The target is a viral A-type inclusion protein from Sphingobacteriaceae, or possibly one domain of it: MKKSILFLFVPFLIQSCSSSGSYKDVMDEVLKIHDKVMMDSELAIRNRMKLDTLSSNLGSLAKIKPNLDTMQASKKIQQLKAELDQADSKMNAWMKGFEVEPGKKSNDEAVAYYKEEEKKIKALDNLFQKVIKQSDDFLAEVKK

The starting binder is a 77-residue minibinder: LTPAQERELLRNRAKSLMFRLMFNKVLSGAVTAEEGRAAFENFMANLPDSIDELKAILKRYEALVAKYGAEQQALKQ

Computed backbone of the complex, before any changes:
Amino acid sequence: MKKSILFLFVPFLIQSCSSSGSYKDVMDEVLKIHDKVMMDSELAIRNRMKLDTLSSNLGSLAKIKPNLDTMQASKKIQQLKAELDQADSKMNAWMKGFEVEPGKKSNDEAVAYYKEEEKKIKALDNLFQKVIKQSDDFLAEVKK
Amino acid sequence: LTPAQERELLRNRAKSLMFRLMFNKVLSGAVTAEEGRAAFENFMANLPDSIDELKAILKRYEALVAKYGAEQQALKQ
């Protein structure tokens, strides 16, 4: 029940209440997406470690895959590791900058703030998915 | 999983839980926003490398996240 009205059927007063009461709902959505991105980041961690192992084993691998260009593979491994590390760094920076409560913001200002943070965390989710796919594809290609 | 992989995965999960715990404690009123931020920053700076310590932290933090989440939810009502 919205706070302004005793009558159940006074819809024109509802419009201000539903918008004004929403910053906590937006913040909850941001935190839900954050939790998803942290789960996705487990895949990024696993792929970074697989790339480390592959790097250490390139010499041995070249003996059984004579067409493997170890210099090119090493360069690609370093590129992929840097991109995975950048995604992690951006996520840590986002957590450090995220405001725990609205402070002196009005509800409308708080909604705007948490909507912008939702946009940022969604962009981080997309970044993680991209770098995970790129590293998955490379790891699969080397195993062929 | 290698021990190095397990350690990094557990550290990642600990960061996620501590971030959530900071929010739940602040919004429930158990700590101020400044106190919650300081605790989170100290946690991030002092994450252990020991797998056993990380597992203990995760078990404790999961319980605390649930506790303060329930309190924060009750205050929203």
């Amino acid at each position: 029940m919205k706070k302004s009205i005793l009558f159940l059927f006074v819809p024109f007063l509802i419009q201000s209440c539903s918008s004004s009461g929403s910053y906590k709902d937006v913040m909850d959505e941001v935190l839900k997406i954050h939790d998803k991105v942290m789960m996705d980041s487990e895949l990024a961690i696993r792929n970074r470690m697989k790339l480390d192992t592959l790097s250490s084993n390139l010499g041995s691998l070249a003996k059984i895959k004579p067409n493997l260009d170890t210099m090119q593979a090493s360069k690609k491994i370093q590129q992929l590791k840097a991109e995975l590390d950048q995604a992690d760094s951006k996520m840590n920076a986002w957590m450090k900058g995220f405001e725990v409560e609205p402070g002196k913001k009005s509800n409308d200002e708080a909604v705007a703030y948490y909507k912008e943070e939702e946009k940022k965390i969604k962009a981080l989710d997309n970044l993680f998915q991209k770098v995970i796919k790129q590293s998955d594809d490379f790891l699969a290609e080397v195993k062929k | 999983l290698t021990p190095a992989q397990e350690r990094e995965l557990l550290r990642n999960r600990a960061k996620s839980l501590m971030f959530r715990l900071m929010f739940n404690k602040v919004l429930s009123g158990a700590v101020t926003a400044e106190e919650g931020r300081a605790a989170f920053e100290n946690f991030m700076a002092n994450l252990p490398d020991s797998i056993d310590e990380l597992k203990a932290i995760l078990k404790r933090y999961e319980a605390l996240v649930a506790k303060y989440g329930a309190e924060q939810q009750a205050l929203k009502q």

The target site spans helical residues from Lys24 to Met49 and Asp88 to Lys96, plus a loop carrying Phe98, Val100 and Glu101. Binder helix 1 supplies most of the interface. All structures are computed, and each outcome comes from comparing modelled interfaces rather than from measurement. Each design is judged against the parent sequence, the best so far.

## Design 1

Q: Binder Val26, in helix 1, rests against target Val100 and Glu101. What does Val26Pro do?

A: It is predicted to be neutral. Proline loses those contacts, but new salt bridges, including binder Lys25 to target Glu101, may compensate.

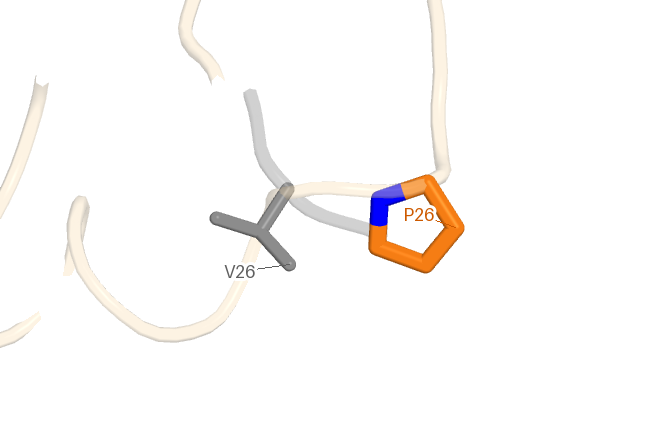
Val26Pro, with the old binder overlaid on the new pose and no target residue near enough to draw; close-ups show old side chains gray, new ones orange and target residues blue. In every panel, a dashed line is a polar contact in that particular model; the text counts only contacts that most of the models share.

## Design 2

Q: Binder Arg20, in helix 1, touches target Leu31 and forms a salt bridge with Asp35. How does Arg20Met fare?

A: It ranks about the same. Uncharged methionine only grazes target Asp35, suggesting that the bridge adds little.

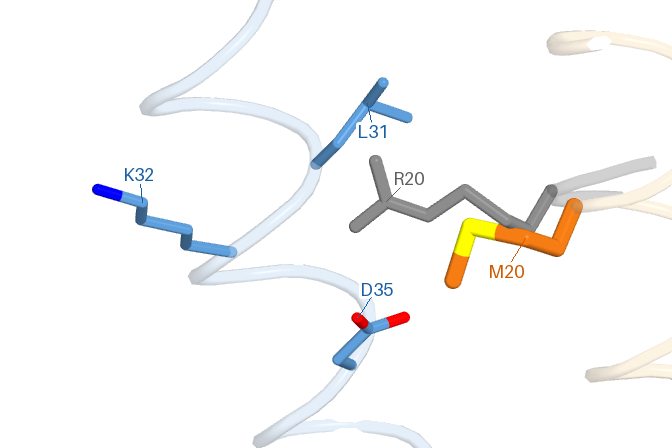
Arg20Met with target Leu31, Lys32 and Asp35.

## Design 3

Q: Binder Gln72, in helix 3, has no consistent target contact. Does Gln72Tyr matter?

A: Predicted affinity is higher, and this becomes the parent sequence. Tyrosine lies against target Asp28 and hydrogen-bonds to it, while binder Lys76 gains a salt bridge to target Asp25. The hydroxyl-tipped ring probably spans a gap that glutamine leaves open.

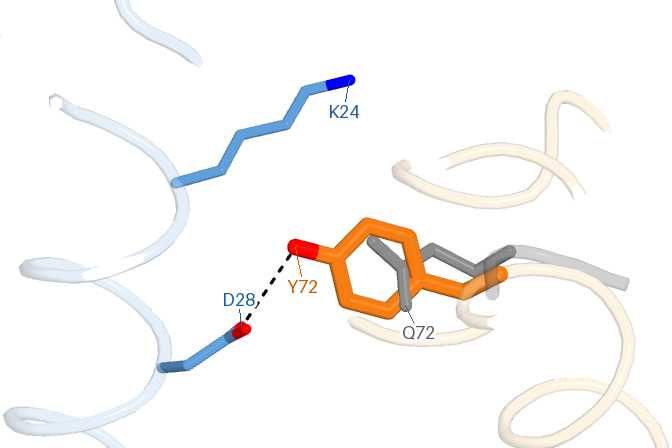
Gln72Tyr with target Lys24 and Asp28.

## Design 4

Q: Binder Phe40, in helix 2, leans on target Met95. What follows from Phe40Ile?

A: The design ranks worse. The shorter isoleucine misses Met95, and binder Arg37 loses hydrogen bonds to the target backbone at Met95 and Phe98, which may reflect a local shift.

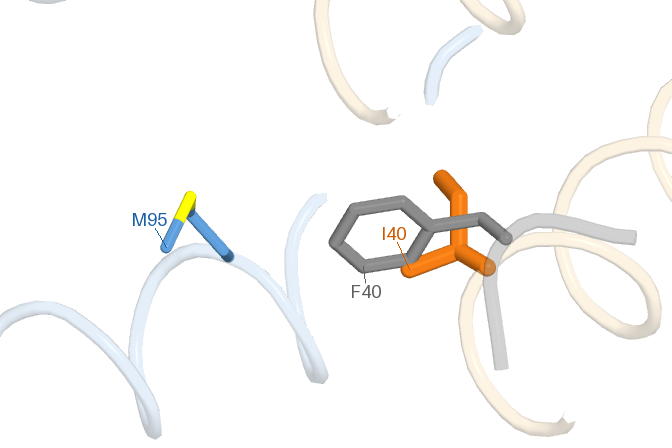
Phe40Ile with target Met95.

## Design 5

Q: With binder Phe40 back against target Met95, what about Phe40Val?

A: Predicted affinity is little changed. Valine also misses Met95, so that loss alone cannot explain isoleucine's result. Binder Lys15 now reaches target Asp88, Asn92 and Met95, perhaps compensating.

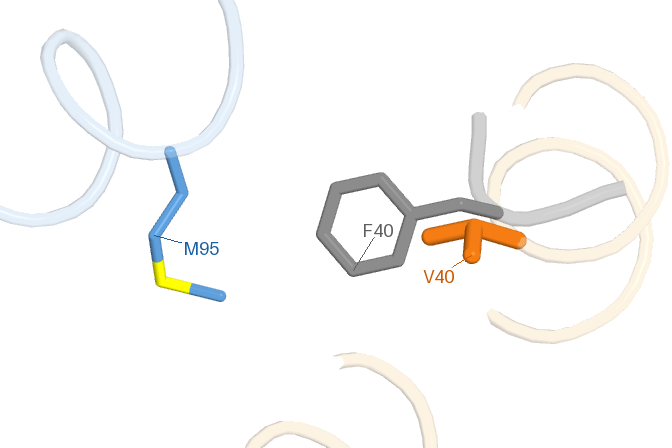
Phe40Val with target Met95.

## Design 6

Q: Binder Glu8, early in helix 1, lies against target Ile45 and Met49. How does Glu8Thr compare?

A: It ranks level with the parent sequence. The shorter threonine keeps only target Met49, so reaching Ile45 from here seems dispensable.

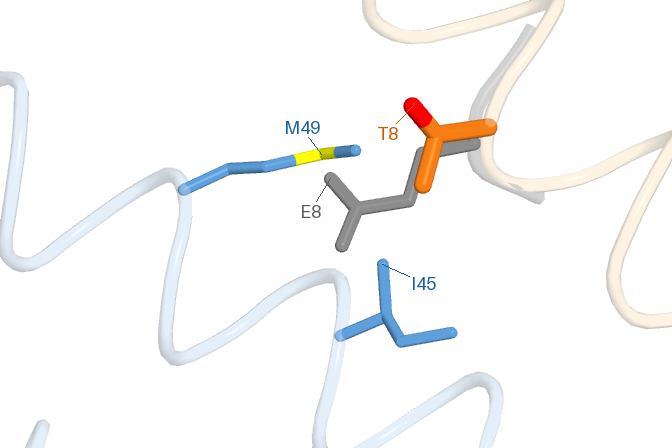
Glu8Thr with target Ile45 and Met49.

## Design 7

Q: Binder Leu9, in helix 1, sits among target Glu42, Ile45, Arg46 and Met49. What does Leu9Gln change?

A: The substitution is predicted to be neutral. Glutamine keeps target Ile45 and hydrogen-bonds to the Glu42 backbone, possibly offsetting lost nonpolar packing.

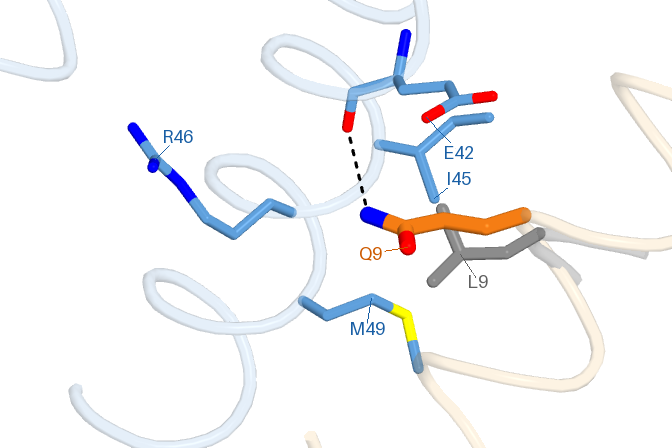
Leu9Gln with target Glu42, Ile45, Arg46 and Met49.

## Design 8

Q: Binder Phe23, in helix 1, contacts target Met27, Leu31, Phe98 and Val100. What is the effect of Phe23Ala?

A: The design is a better predicted binder and is carried forward. Alanine retains target Leu31 and Val100, and binder Leu27 now also reaches Val100. The ring may be too bulky to let the helix settle against this hydrophobic patch.

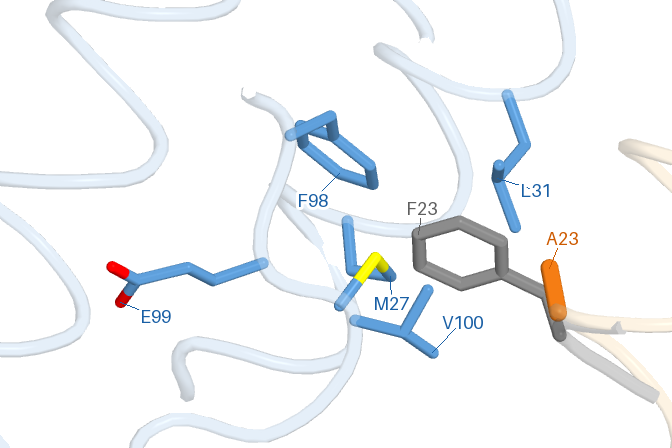
Phe23Ala with target Met27, Leu31, Phe98 and Val100.

## Design 9

Q: Binder Lys15, in helix 1, just brushes target Asn92. How does the charge reversal Lys15Glu fare?

A: It ranks about the same. Glutamate lies against target Met38 and Met95, presumably through its nonpolar stem, a feature lysine shares.

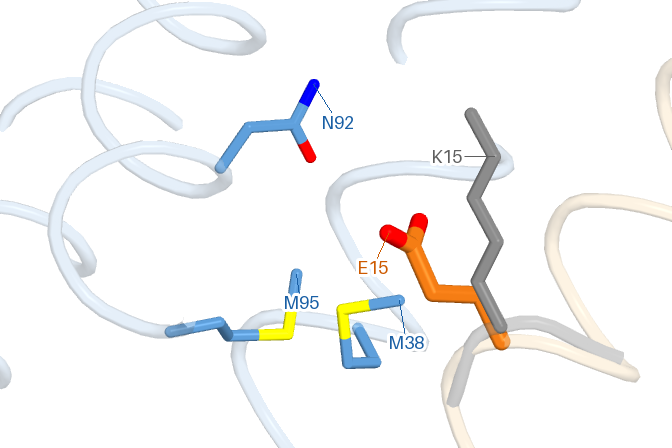
Lys15Glu with target Met38, Asn92 and Met95.

## Design 10

Q: Binder Phe19, in helix 1, sits among target His34, Trp94, Met95 and Phe98. What does Phe19Gln do?

A: It is predicted to be deleterious. Glutamine keeps only target Met95, and binder Ala23 loses target Leu31. A polar amide is probably a poor replacement for a ring in this largely aromatic pocket.

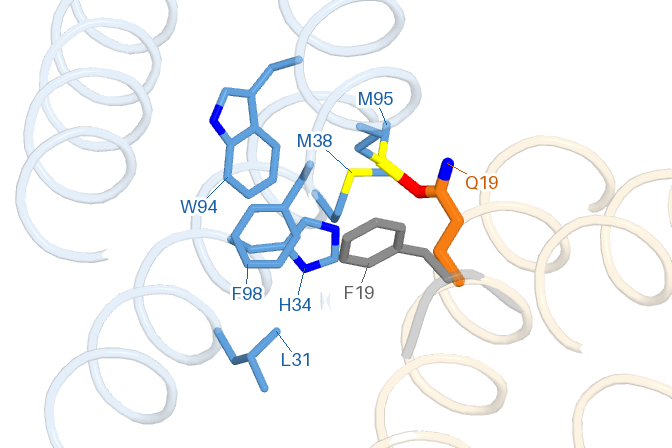
Phe19Gln with target His34, Trp94, Met95 and Phe98.

## Design 11

Q: Binder Met18, in helix 1, makes no lasting target contact. Does Met18Gly matter?

A: It is expected to help, and joins the parent sequence. Glycine makes no contact either, but binder Lys15 gains packing against target Met38 and Met95 and a hydrogen bond to Asn92, while binder Leu27 loses target Val100. The benefit seems indirect, and its cause is uncertain, since glycine usually destabilizes helices.

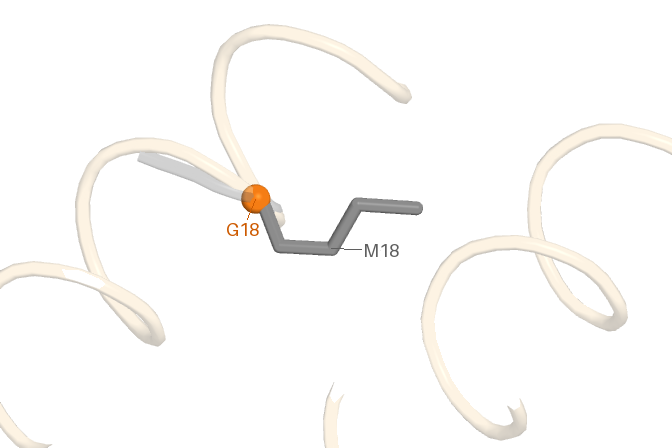
Met18Gly, with no target residue near enough to draw.

## Design 12

Q: Binder Arg37, in helix 2, hydrogen-bonds to the target backbone at Met95 and Phe98 and touches Lys96. What about Arg37Met?

A: Predicted affinity holds steady. Methionine only skims those residues, though a new hydrogen bond from the binder's Ala33 backbone to target Glu101 appears.

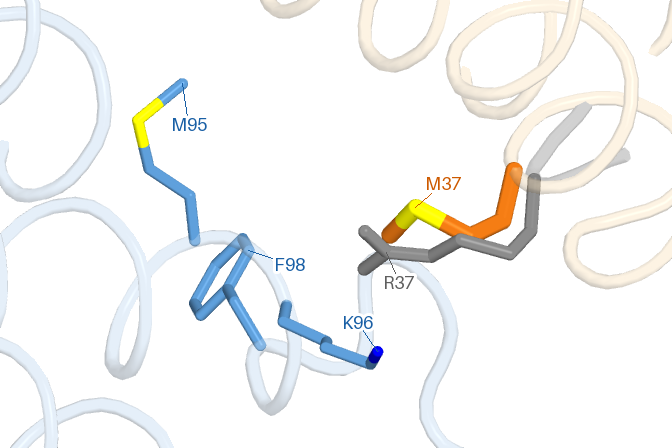
Arg37Met with target Met95, Lys96 and Phe98.

## Design 13

Q: Binder Leu9 still meets target Glu42, Ile45, Arg46 and Met49. How does Leu9Ile compare?

A: The two rank alike. Isoleucine keeps the same partners, as its similar size and nonpolar character would suggest.

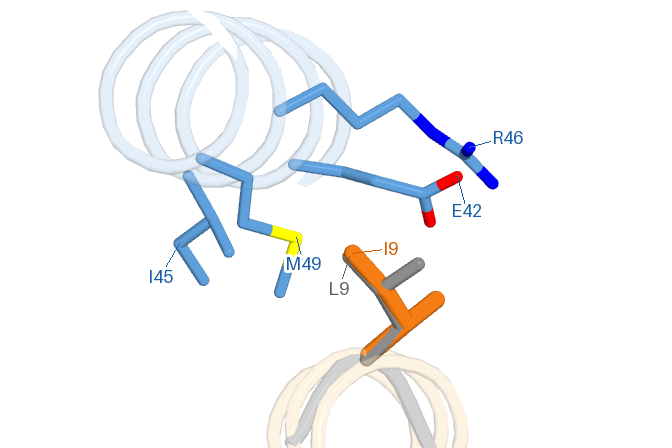
Leu9Ile with target Glu42, Ile45, Arg46 and Met49.

## Design 14

Q: Binder Arg37 still engages target Met95, Lys96 and Phe98. What follows from Arg37Leu?

A: It is predicted to be neutral, although leucine has no stable target contact. Together with the methionine result, this suggests that arginine's hydrogen bonds are dispensable.

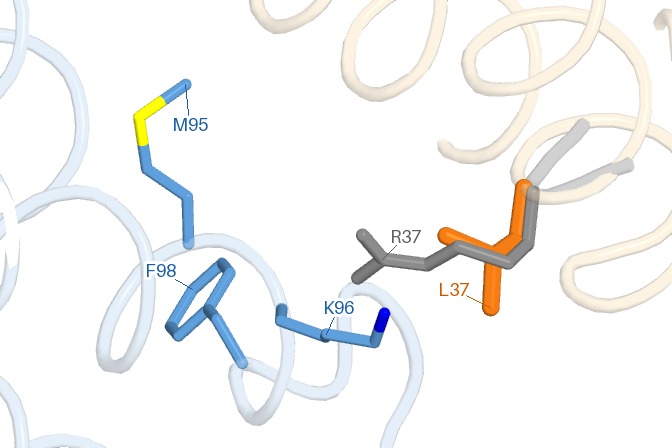
Arg37Leu with target Met95, Lys96 and Phe98.

## Design 15

Q: Binder Ala74, in helix 3, has no regular target partner. What does Ala74Lys do?

A: The ranking hardly moves. Lysine finds no steady partner either, so its charge probably stays in solvent.

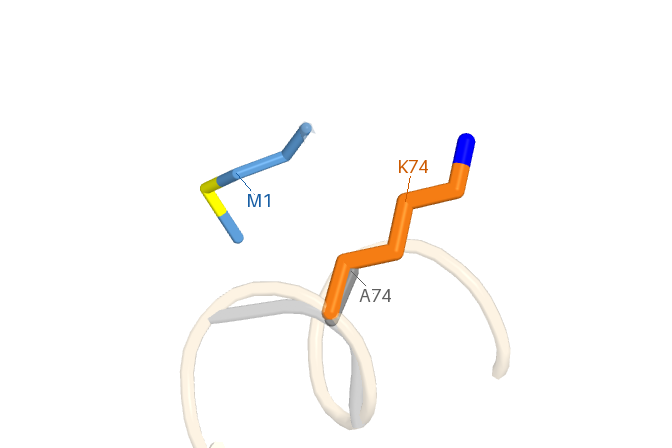
Ala74Lys with target Met1, the old binder overlaid on the new pose.

## Design 16

Q: Binder Ser16, in helix 1, rests on target Met38. How does Ser16Val fare?

A: Predicted affinity is lower. Valine keeps Met38, but binder Met22 loses target Val100. The bulkier, branched side chain may nudge the helix out of place.

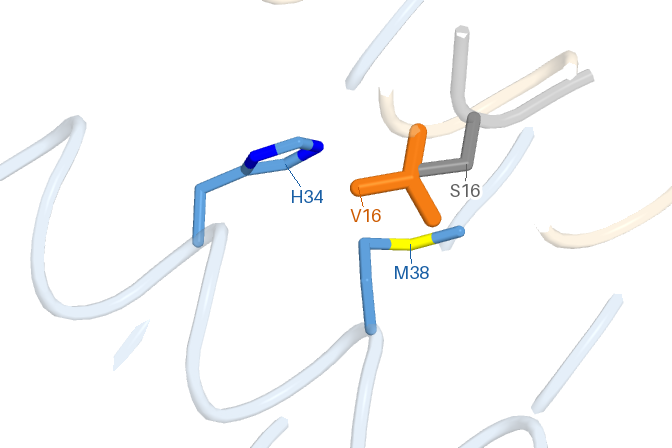
Ser16Val with target His34 and Met38.

## Design 17

Q: Binder Phe40 now only grazes target Met95. What does Phe40Val do in this parent sequence?

A: Again it is predicted to be neutral. Valine does not reach the target, but there is apparently little contact to lose.

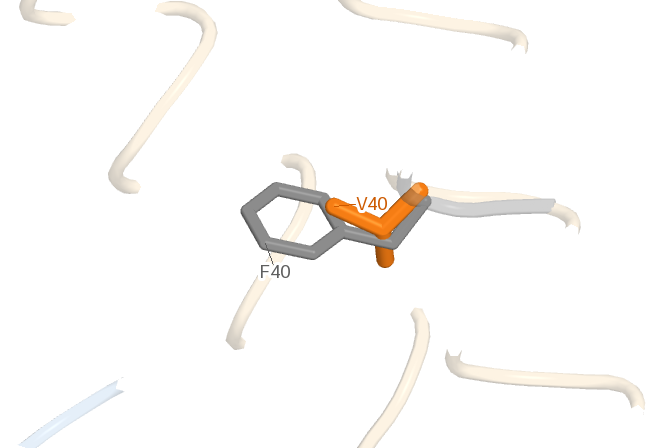
Phe40Val, with the old binder overlaid on the new pose and no target residue near enough to draw.

## Design 18

Q: Binder Lys15 now lies along target Met38 and Met95, with a salt bridge to Asp88 and a hydrogen bond to Asn92. What is the effect of Lys15His?

A: The design ranks about the same. Histidine keeps only target Met95, which cautions against crediting lysine's contacts for the Met18Gly result.

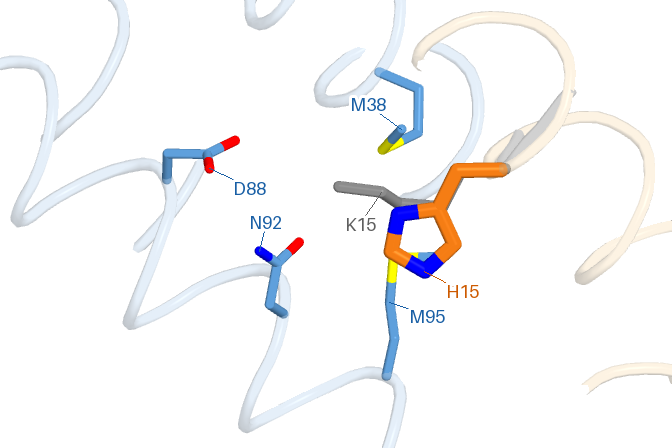
Lys15His with target Met38, Asp88, Asn92 and Met95.

## What the predictions favor

The best design carries Gln72Tyr, Phe23Ala and Met18Gly, and ranks far better than the start, with a confidently predicted interface: LTPAQERELLRNRAKSLGFRLMANKVLSGAVTAEEGRAAFENFMANLPDSIDELKAILKRYEALVAKYGAEYQALKQ

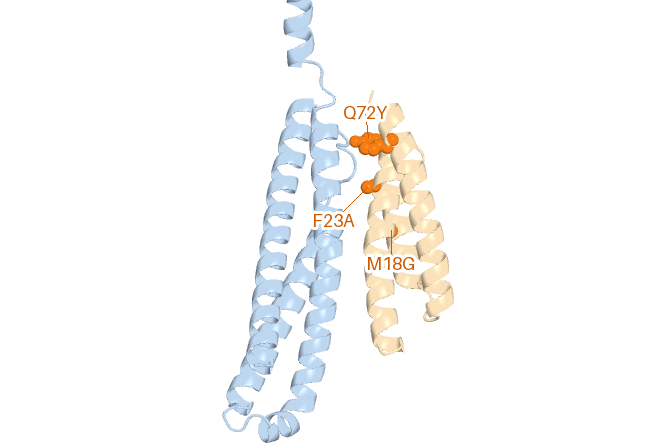
The final complex, with the target pale blue, the binder pale orange and side chains that differ from the start as orange spheres.

The predictions favor a binder whose first helix places an aromatic ring, Phe19, among target His34, Trp94, Met95 and Phe98. Small residues suit the positions on either side: binder Ser16 against target Met38, and binder Ala23 against target Leu31 and Val100. Glycine is preferred to methionine at binder position 18, for unclear reasons. On helix 3, binder Tyr72 offers target Asp28 both a ring and a hydrogen bond, while binder Lys76 pairs with target Asp25 and Asp28.

Binder positions 8, 9, 15, 20, 26, 37 and 74 tolerate the substitutions tried, even where a salt bridge or hydrogen bond is lost. The choices the predictions disfavor in the binder are polar glutamine at 19, the bulk of valine at 16 or phenylalanine at 23, and isoleucine at 40, although valine is tolerated there.